# Minibinder mutations against a Chromobacterium phasin domain-containing protein

The target was a phasin domain-containing protein from Chromobacterium.

Target sequence: MPQWHNRGSDLTISETIMSKILESNSSSDNATNTILKLFQASLNATERLAKLQVKMSKEVIDYHAAVINEFSSSPNSHDSFSKIGELSSDAVNKVFSHSKDVYDIFSESQNEMSKLLGKASSPMMHD

Starting binder sequence: SSAAEDVLRNVREAKRRLEELQRNPGGNPELIRKFARALRRLLRAIARLYRAQMRRLFGLDDDDDDDDD

Folding the sequences together gives this model.
């Protein structure tokens, strides 16, 4: 049996199928899918940031209310001064915790976007 | 509370619209560009809210040089 005939037919069919897949899967569709995934990652991060902003605003209000209540109850007493110091220390710790959460959200989003862009092109670490 | 909740509401609406676009990816470049502009506005809005809150808490900017407290 002629091997040349069979091999030619297999290669032609494979190339035809590959061309149809490449033609139907245009680079415009791939770019669109990547862009939509980038939008989704960015919106997810923005939602997380907005939720943190709402939470932080509530905690600031709660802190001010707590300080006002303590100051109104026993102004300038030794116990009141110590309690306000504790409230202030707790508030500072919460602000640092929120700052860390913001940084983590930003860092995680940046990593996700880098992976999406790395798959769309072939850059490695250049530095 | 109303500014941060407004941003959150707008983000959730944008996520719904993005899910609709992902189900029917027509490849309309004008629609994608409009989404990018809207997203940029949301990012600027949340950044301004966060910067304003941090400035109020810490006085991190010159604009906060004289609190009245």
């Amino acid at each position: 049996m002629p091997q040349w005939h069979n091999r030619g037919s297999d290669l032609t069919i494979s190339e035809t199928i590959m061309s149809k897949i490449l033609e139907s899967n245009s680079s415009s569709d791939n770019a669109t899918n990547t862009i939509l995934k980038l939008f989704q990652a960015s919106l997810n991060a923005t939602e997380r940031l907005a939720k943190l902003q709402v939470k932080m605003s509530k905690e600031v209000i709660d802190y001010h209310a707590a300080v006002i209540n303590e100051f109104s109850s026993s102004p300038n007493s030794h116990d009141s001064f110590s309690k306000i110091g504790e409230l202030s220390s707790d508030a500072v710790n919460k602000v640092f915790s929120h700052s860390k959460d913001v940084y983590d959200i930003f860092s995680e989003s940046q990593n996700e976007m880098s992976k999406l862009l790395g798959k769309a092109s072939s850059p490695m670490m250049h530095d | 509370s109303s500014a941060a909740e407004d941003v959150l509401r707008n983000v959730r609406e944008a996520k719904r619209r993005l899910e609709e676009l992902q189900r029917n990816p027509g490849g309309n470049p004008e629609l994608i560009r409009k989404f990018a502009r809207a997203l940029r506005r949301l990012l600027r809005a949340i950044a301004r809210l966060y910067r304003a809150q941090m400035r109020r808490l810490f006085g991190l900017d010159d604009d906060d040089d004289d609190d009245d407290d």

All structures and binding effects reported here were computed, and none was measured.

## Around target Phe39 and Leu43

The first design carried the binder mutation Phe35Gly, and its predicted engagement of the target waned sharply. Phe35, in the binder's second helix, had rested against target Phe39, whereas the variant could not be placed reliably. Glycine removes that aromatic contact and tends to destabilize helices, either of which could explain the loss.

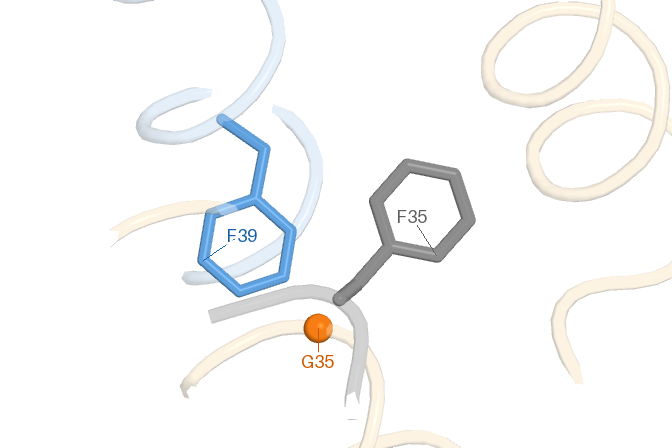
Phe35Gly overlaid on the earlier pose near target Phe39, with the old side chain gray, the new one orange and target residues blue. The close-ups each come from a single predicted structure, whose polar contacts are dashed; some don't hold up in repeat predictions, and the text doesn't count them.

The variant combining Gln22Glu, Ala36Phe, Leu39Val and Gln53Ala was predicted to be a far worse binder than the starting design. The binder shifted, and its new Phe36 met target Glu15 and Met18 instead of Phe39. Binder Glu22 still reached target Leu36, but Val39 lost its hold on target Phe39, Ser42 and Leu43, and Ala53 could not hydrogen-bond to target Gln53 and Ser57. No single mutation could be blamed.

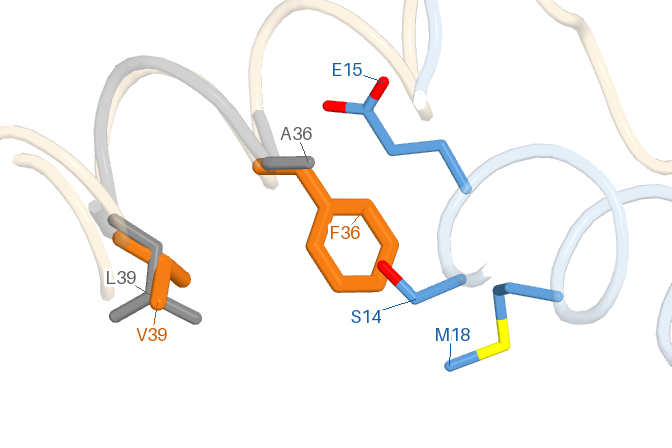
Ala36Phe and Leu39Val near target Ser14, Glu15 and Met18, with the old binder overlaid on the new pose.

On the next prediction, Glu5Gln, Lys15Arg, Leu43Phe and Leu49Ala together would make binding much weaker. No dependable binding arrangement emerged. Binder Lys15 had formed a salt bridge with target Glu47 and a hydrogen bond to target Asn44, a geometry arginine might not reproduce despite its matching charge. The other mutations altered contacts with target Val54, Thr46 and Gln53, so the cause remained open.

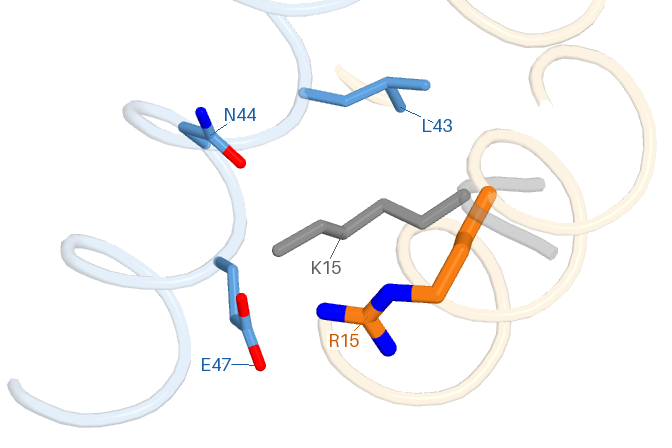
Lys15Arg overlaid on the earlier pose near target Leu43, Asn44 and Glu47.

The Leu42Tyr variant showed greatly reduced predicted binding. Binder Leu42 had only grazed target Leu43 and Thr46, yet the variant's position became uncertain. Such light contacts explained little, although the large ring may have crowded the interface or the binder's own helices.

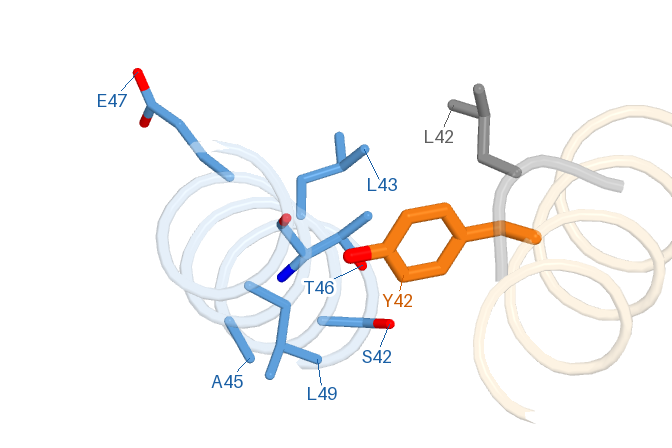
Leu42Tyr overlaid on the earlier pose near target Ser42, Leu43 and Thr46.

Modelled engagement by the variant with Gln22His, Ala36Ile, Leu49Ser and Leu57Met fell steeply. Binder His22 stayed against target Leu36, and Ser49 hydrogen-bonded to target Gln53. However, the binder moved, Ile36 lost target Phe39, and Met57 lost target Val60 and Val95. The new polar bond apparently did not offset the lost hydrophobic contacts.

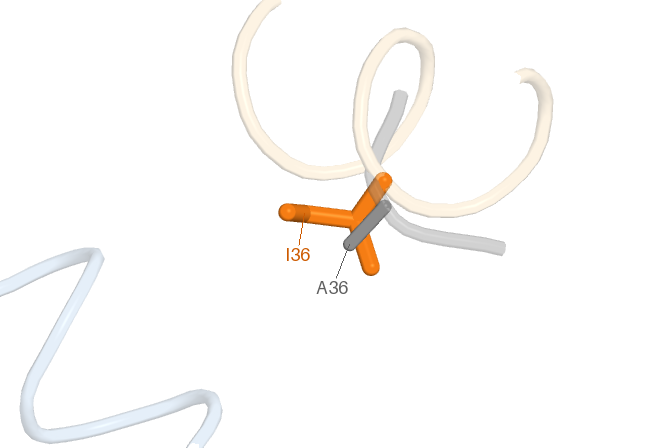
Ala36Ile, with the old binder overlaid on the new pose and no target residue near enough to draw.

The Gln22Ala variant was computed to be a much poorer binder than the starting design, which remained the best design so far. Gln22, late in the binder's first helix, had lain against target Leu36, and without it no clear placement was found. Its long, neutral side chain may have helped position that end of the helix.

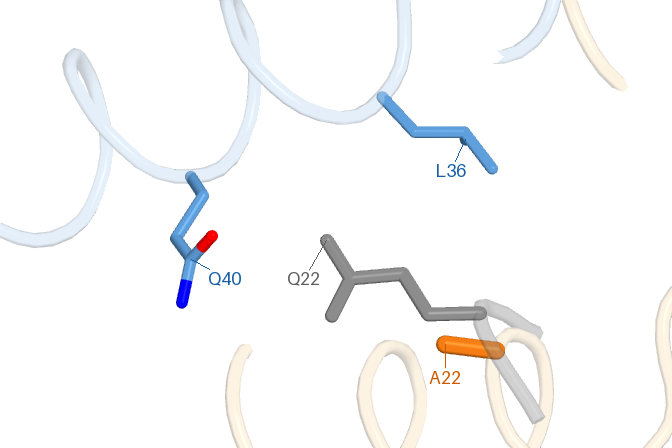
Gln22Ala overlaid on the earlier pose near target Leu36 and Gln40.

## Around target Gln53 and Ser57

As predicted for the next design, Ser2Thr, Ile46Val, Tyr50Gly and Gln53Asn together would make binding stronger. The binder settled differently. Its Asn53 kept the hydrogen bonds to target Gln53 and Ser57 and added one to the backbone of target Gln53. Binder Gly50 gave up the tyrosine's contact with target Val102, but its backbone hydrogen-bonded to target Gln53. Binder Val46 remained against target Leu49 and Ala50, while Thr2 made no lasting contact. Smaller side chains may have let the second helix approach more closely, though no mutation was isolated. All four were carried forward in the new best design so far.

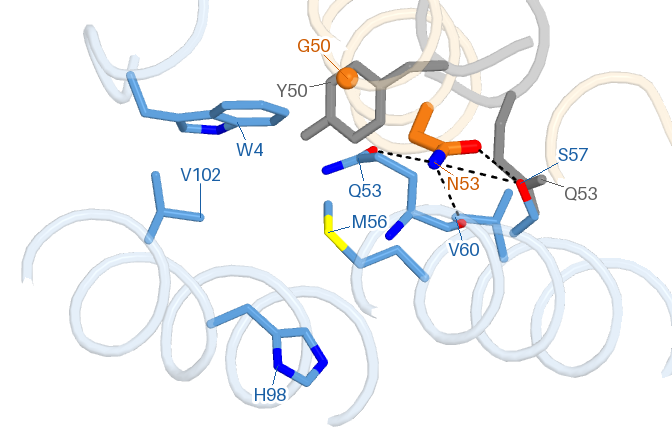
Gln53Asn and Tyr50Gly near target Gln53, Met56, Ser57 and Val102.

The variant with Gln22Met, Val46Ile, Asn53Gln and Met54Ala showed far weaker predicted binding. Its placement was unresolved. It restored the larger residues at binder positions 46 and 53, but also replaced Gln22 and shortened Met54, which had touched target Pro2 and Val95. The reversions alone therefore could not be held responsible.

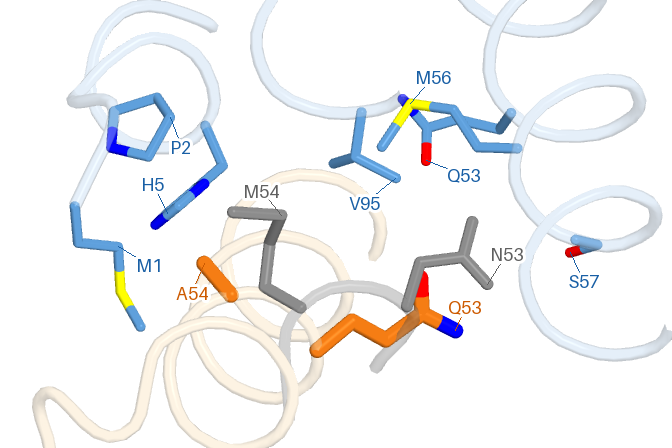
Asn53Gln and Met54Ala overlaid on the earlier pose near target Pro2, Gln53, Ser57 and Val95.

Predicted engagement by the Leu49Phe variant dropped markedly. Binder Leu49 had leaned against target Gln53, and the phenylalanine variant found no convincing position. Because designs with alanine or serine here had also fared badly, albeit alongside other mutations, leucine's particular size and shape may matter more than hydrophobicity alone.

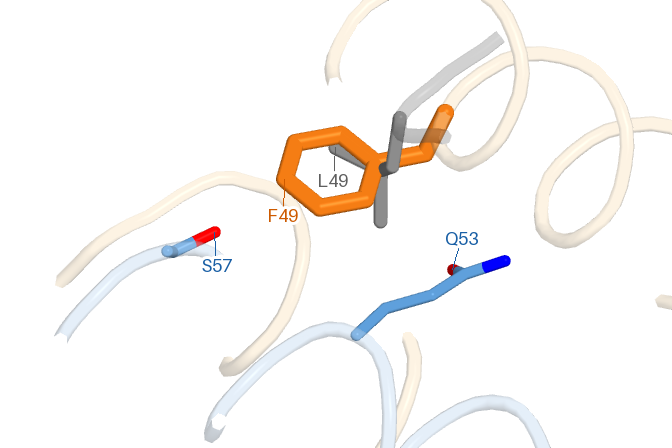
Leu49Phe near target Gln53 and Ser57.

## From target Met18 to Glu47

The variant with Glu5Ile, Leu21Met, Arg40Leu and Arg56Ile was modelled as a far worse binder than the best design so far. Binder Leu40 moved from target Thr12 to Glu15 and Met18, and Ile56 met target Val60 but lost the backbone hydrogen bond to target His64. Binder Ile5 no longer held target Val54, Met21 only brushed target Leu36, and Arg12 lost its salt bridge to target Glu47. The added hydrophobic residues seemingly did not compensate.

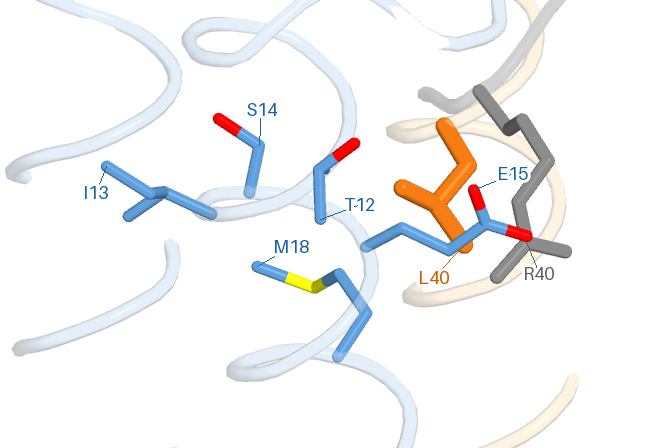
Arg40Leu near target Thr12, Glu15 and Met18.

By prediction, Ile32Ala would make binding weaker. Binder Ile32 had contacted target Phe39, whereas the alanine sat against target Leu22 in a shifted complex. Binder Ala36 also lost target Phe39, suggesting that the isoleucine's bulk helped hold the helix over that ring.

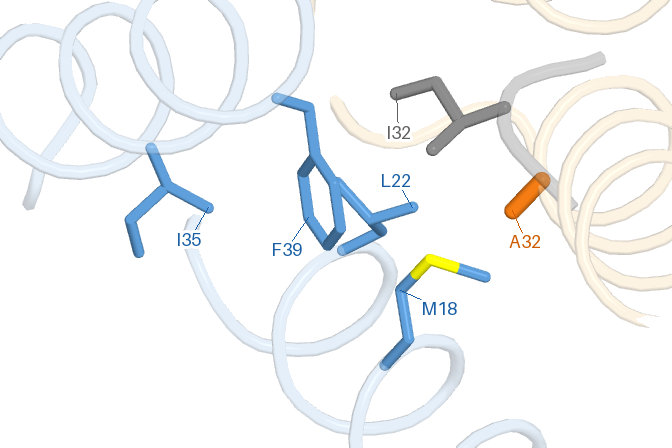
Ile32Ala near target Met18, Leu22, Ile35 and Phe39.

The Ala36Ser variant showed a large reduction in computed binding. Binder Ala36 had nestled against target Met18 and Phe39, but the serine variant could not be positioned with confidence. A hydroxyl is probably costly to bury there. Together with the earlier phenylalanine and isoleucine designs, this suggested a site for a small, nonpolar residue.

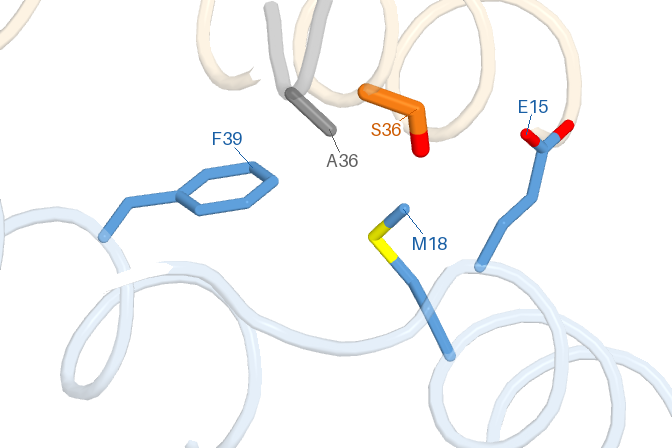
Ala36Ser overlaid on the earlier pose near target Glu15, Met18 and Phe39.

Expected engagement by the variant with Leu18Phe, Val46Tyr, Ala47Val and Asn53His declined steeply. No reliable arrangement was obtained. Every mutation added bulk: at binder position 18 against target Phe39 and Leu43, at 46 against target Leu49 and Ala50, at 47 near target His5, and at 53 among the hydrogen bonds to target Gln53. Crowding was plausible but could not be localized.

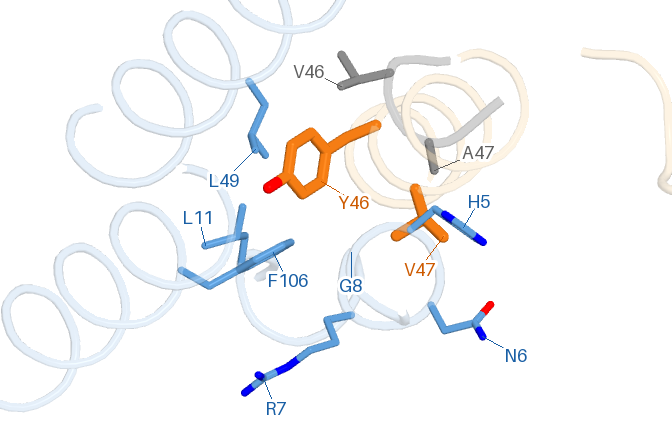
Val46Tyr and Ala47Val overlaid on the earlier pose near target His5, Leu11 and Leu49.

The variant with Leu8Val, Lys15Val, Gln22Met and Leu49Asp was predicted to bind far less well than the best design so far. Its position was again uncertain. Binder Val15 could not form the salt bridge to target Glu47, Val8 offered less reach toward target Ala50, Lys51 and Val54, and Asp49 replaced a hydrophobic contact with a charge. Any of these, or the replacement of Gln22, might have contributed.

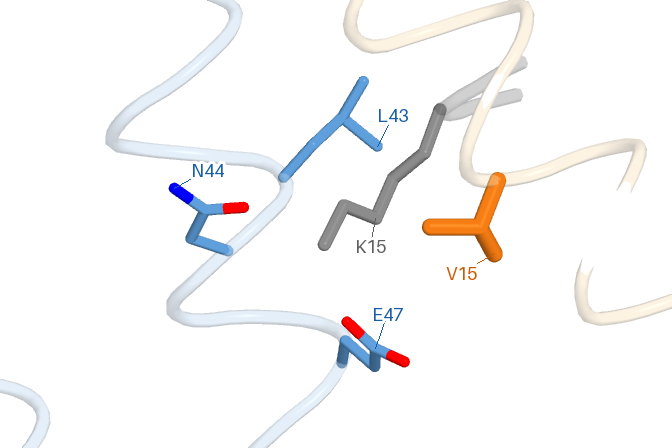
Lys15Val overlaid on the earlier pose near target Leu43, Asn44 and Glu47.

## Around target Ser42 and Thr46

According to the prediction, Leu43Gln would make binding stronger. Binder Leu43 had lain against target Leu11 and Thr46. Glutamine kept those contacts and added hydrogen bonds to target Ser42, Thr46 and the backbone of Leu11. Its amide probably satisfied polar groups that leucine could only cover. Elsewhere, binder Gln22 gained a hydrogen bond to target Gln40, while binder Arg12 lost its salt bridge to target Glu47. The mutation was retained, giving a new best design so far.

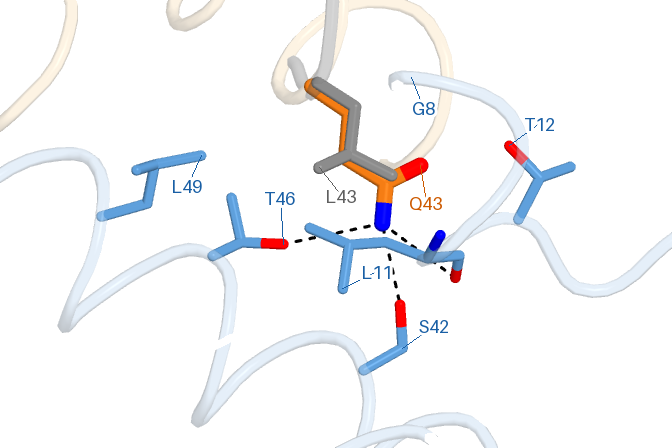
Leu43Gln near target Leu11, Ser42 and Thr46.

## Along the first helix and near the target's N-terminus

The variant with Ala4Phe, Leu18Val, Arg33Met and Leu39Val showed essentially unchanged predicted binding and was not adopted. Binder Phe4 extended from target Val54 to Gln53 and Ser57, while Val18 lost target Leu43. Binder Met33 exchanged a salt bridge with target Glu15 for side-chain contact with Glu15 and Met18, and Val39 kept target Leu43. Gains and losses may have cancelled.

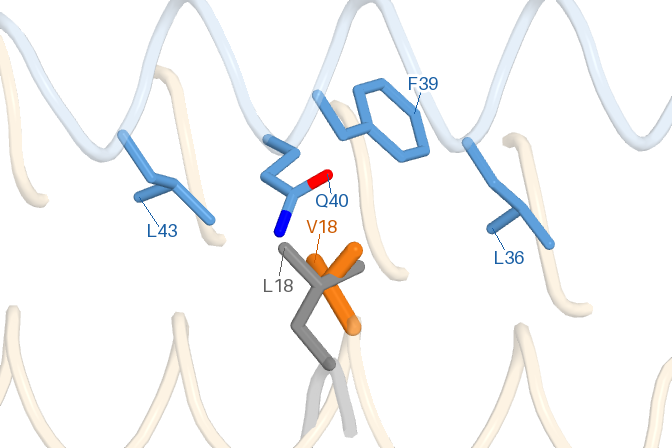
Leu18Val near target Leu36, Phe39, Gln40 and Leu43.

Computed engagement by the variant with Phe35Met, Ala36Leu, Arg51Leu and Met54Phe waned severely. No trustworthy placement remained. Binder Phe35 and Ala36 had both contacted target Phe39, while Arg51 and Met54 had met target His5 and Trp4, respectively. The earlier sensitivity of positions 35 and 36 made them suspects, without excluding the others.

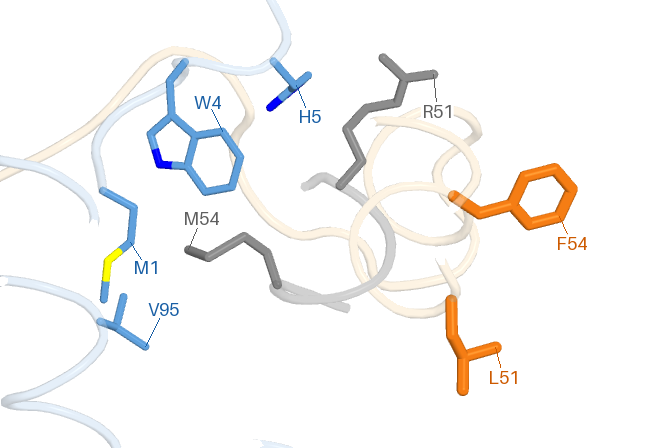
Met54Phe and Arg51Leu overlaid on the earlier pose near target Met1, Trp4, His5 and Val95.

The Glu19Arg variant was predicted to be about as good a binder as the best design so far, and was not kept. Neither residue at binder position 19 made persistent contact with the target, which probably explained why reversing the charge mattered so little.

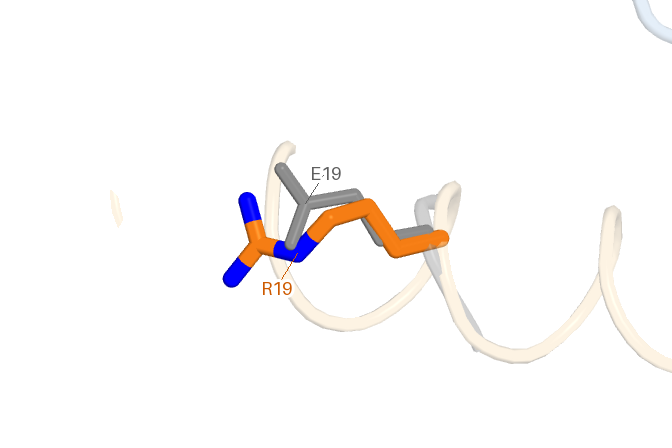
Glu19Arg, with no target residue near enough to draw.

On this design's prediction, Ala4Pro would make binding little different, and it was not retained. Binder Pro4 touched target Val54 as the alanine had. Proline is often tolerated in the first turn of a helix, which may explain the result.

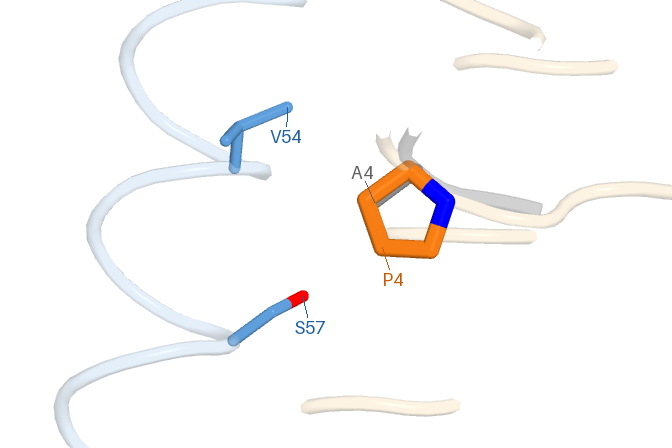
Ala4Pro near target Val54 and Ser57.

## The interface as a whole

The best design overall carried Ser2Thr, Leu43Gln, Ile46Val, Tyr50Gly and Gln53Asn. It was predicted to bind better than the starting design, with a confidently modelled interface.

Final binder sequence: STAAEDVLRNVREAKRRLEELQRNPGGNPELIRKFARALRRLQRAVARLGRANMRRLFGLDDDDDDDDD

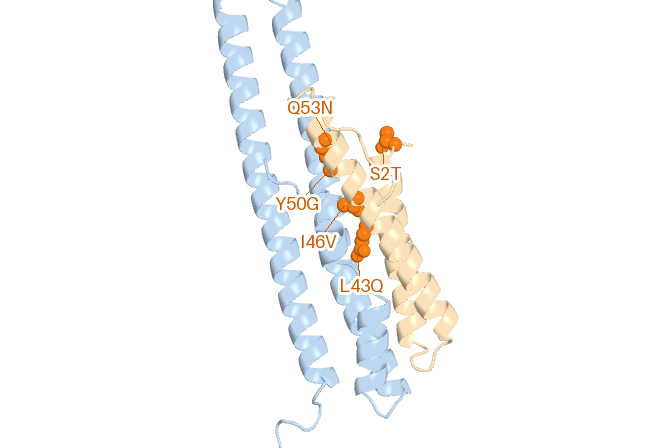
The final complex, with the target pale blue, the binder pale orange and side chains differing from the start shown as orange spheres.

The predictions favored a closely fitted hydrophobic patch around target Phe39, with an aromatic residue at binder position 35, a bulky aliphatic one at 32 and alanine at 36. They also favored leucine at binder positions 42 and 49, and glutamine at 22 beside target Leu36 and Gln40. Binder Lys15 kept its pairing with target Glu47, although it was never tested alone.

Where the target offered polar groups, the predictions favored neutral amides: binder Gln43 at target Ser42 and Thr46, and binder Asn53 at target Gln53 and Ser57. The latter was supported only as part of a set with the smaller Val46 and Gly50. Binder positions 4 and 19 appeared tolerant. The changes to avoid, on these predictions, were truncating binder residues 22, 32 or 35, making position 36 polar or probably larger, and placing aromatic rings at 42 or 49.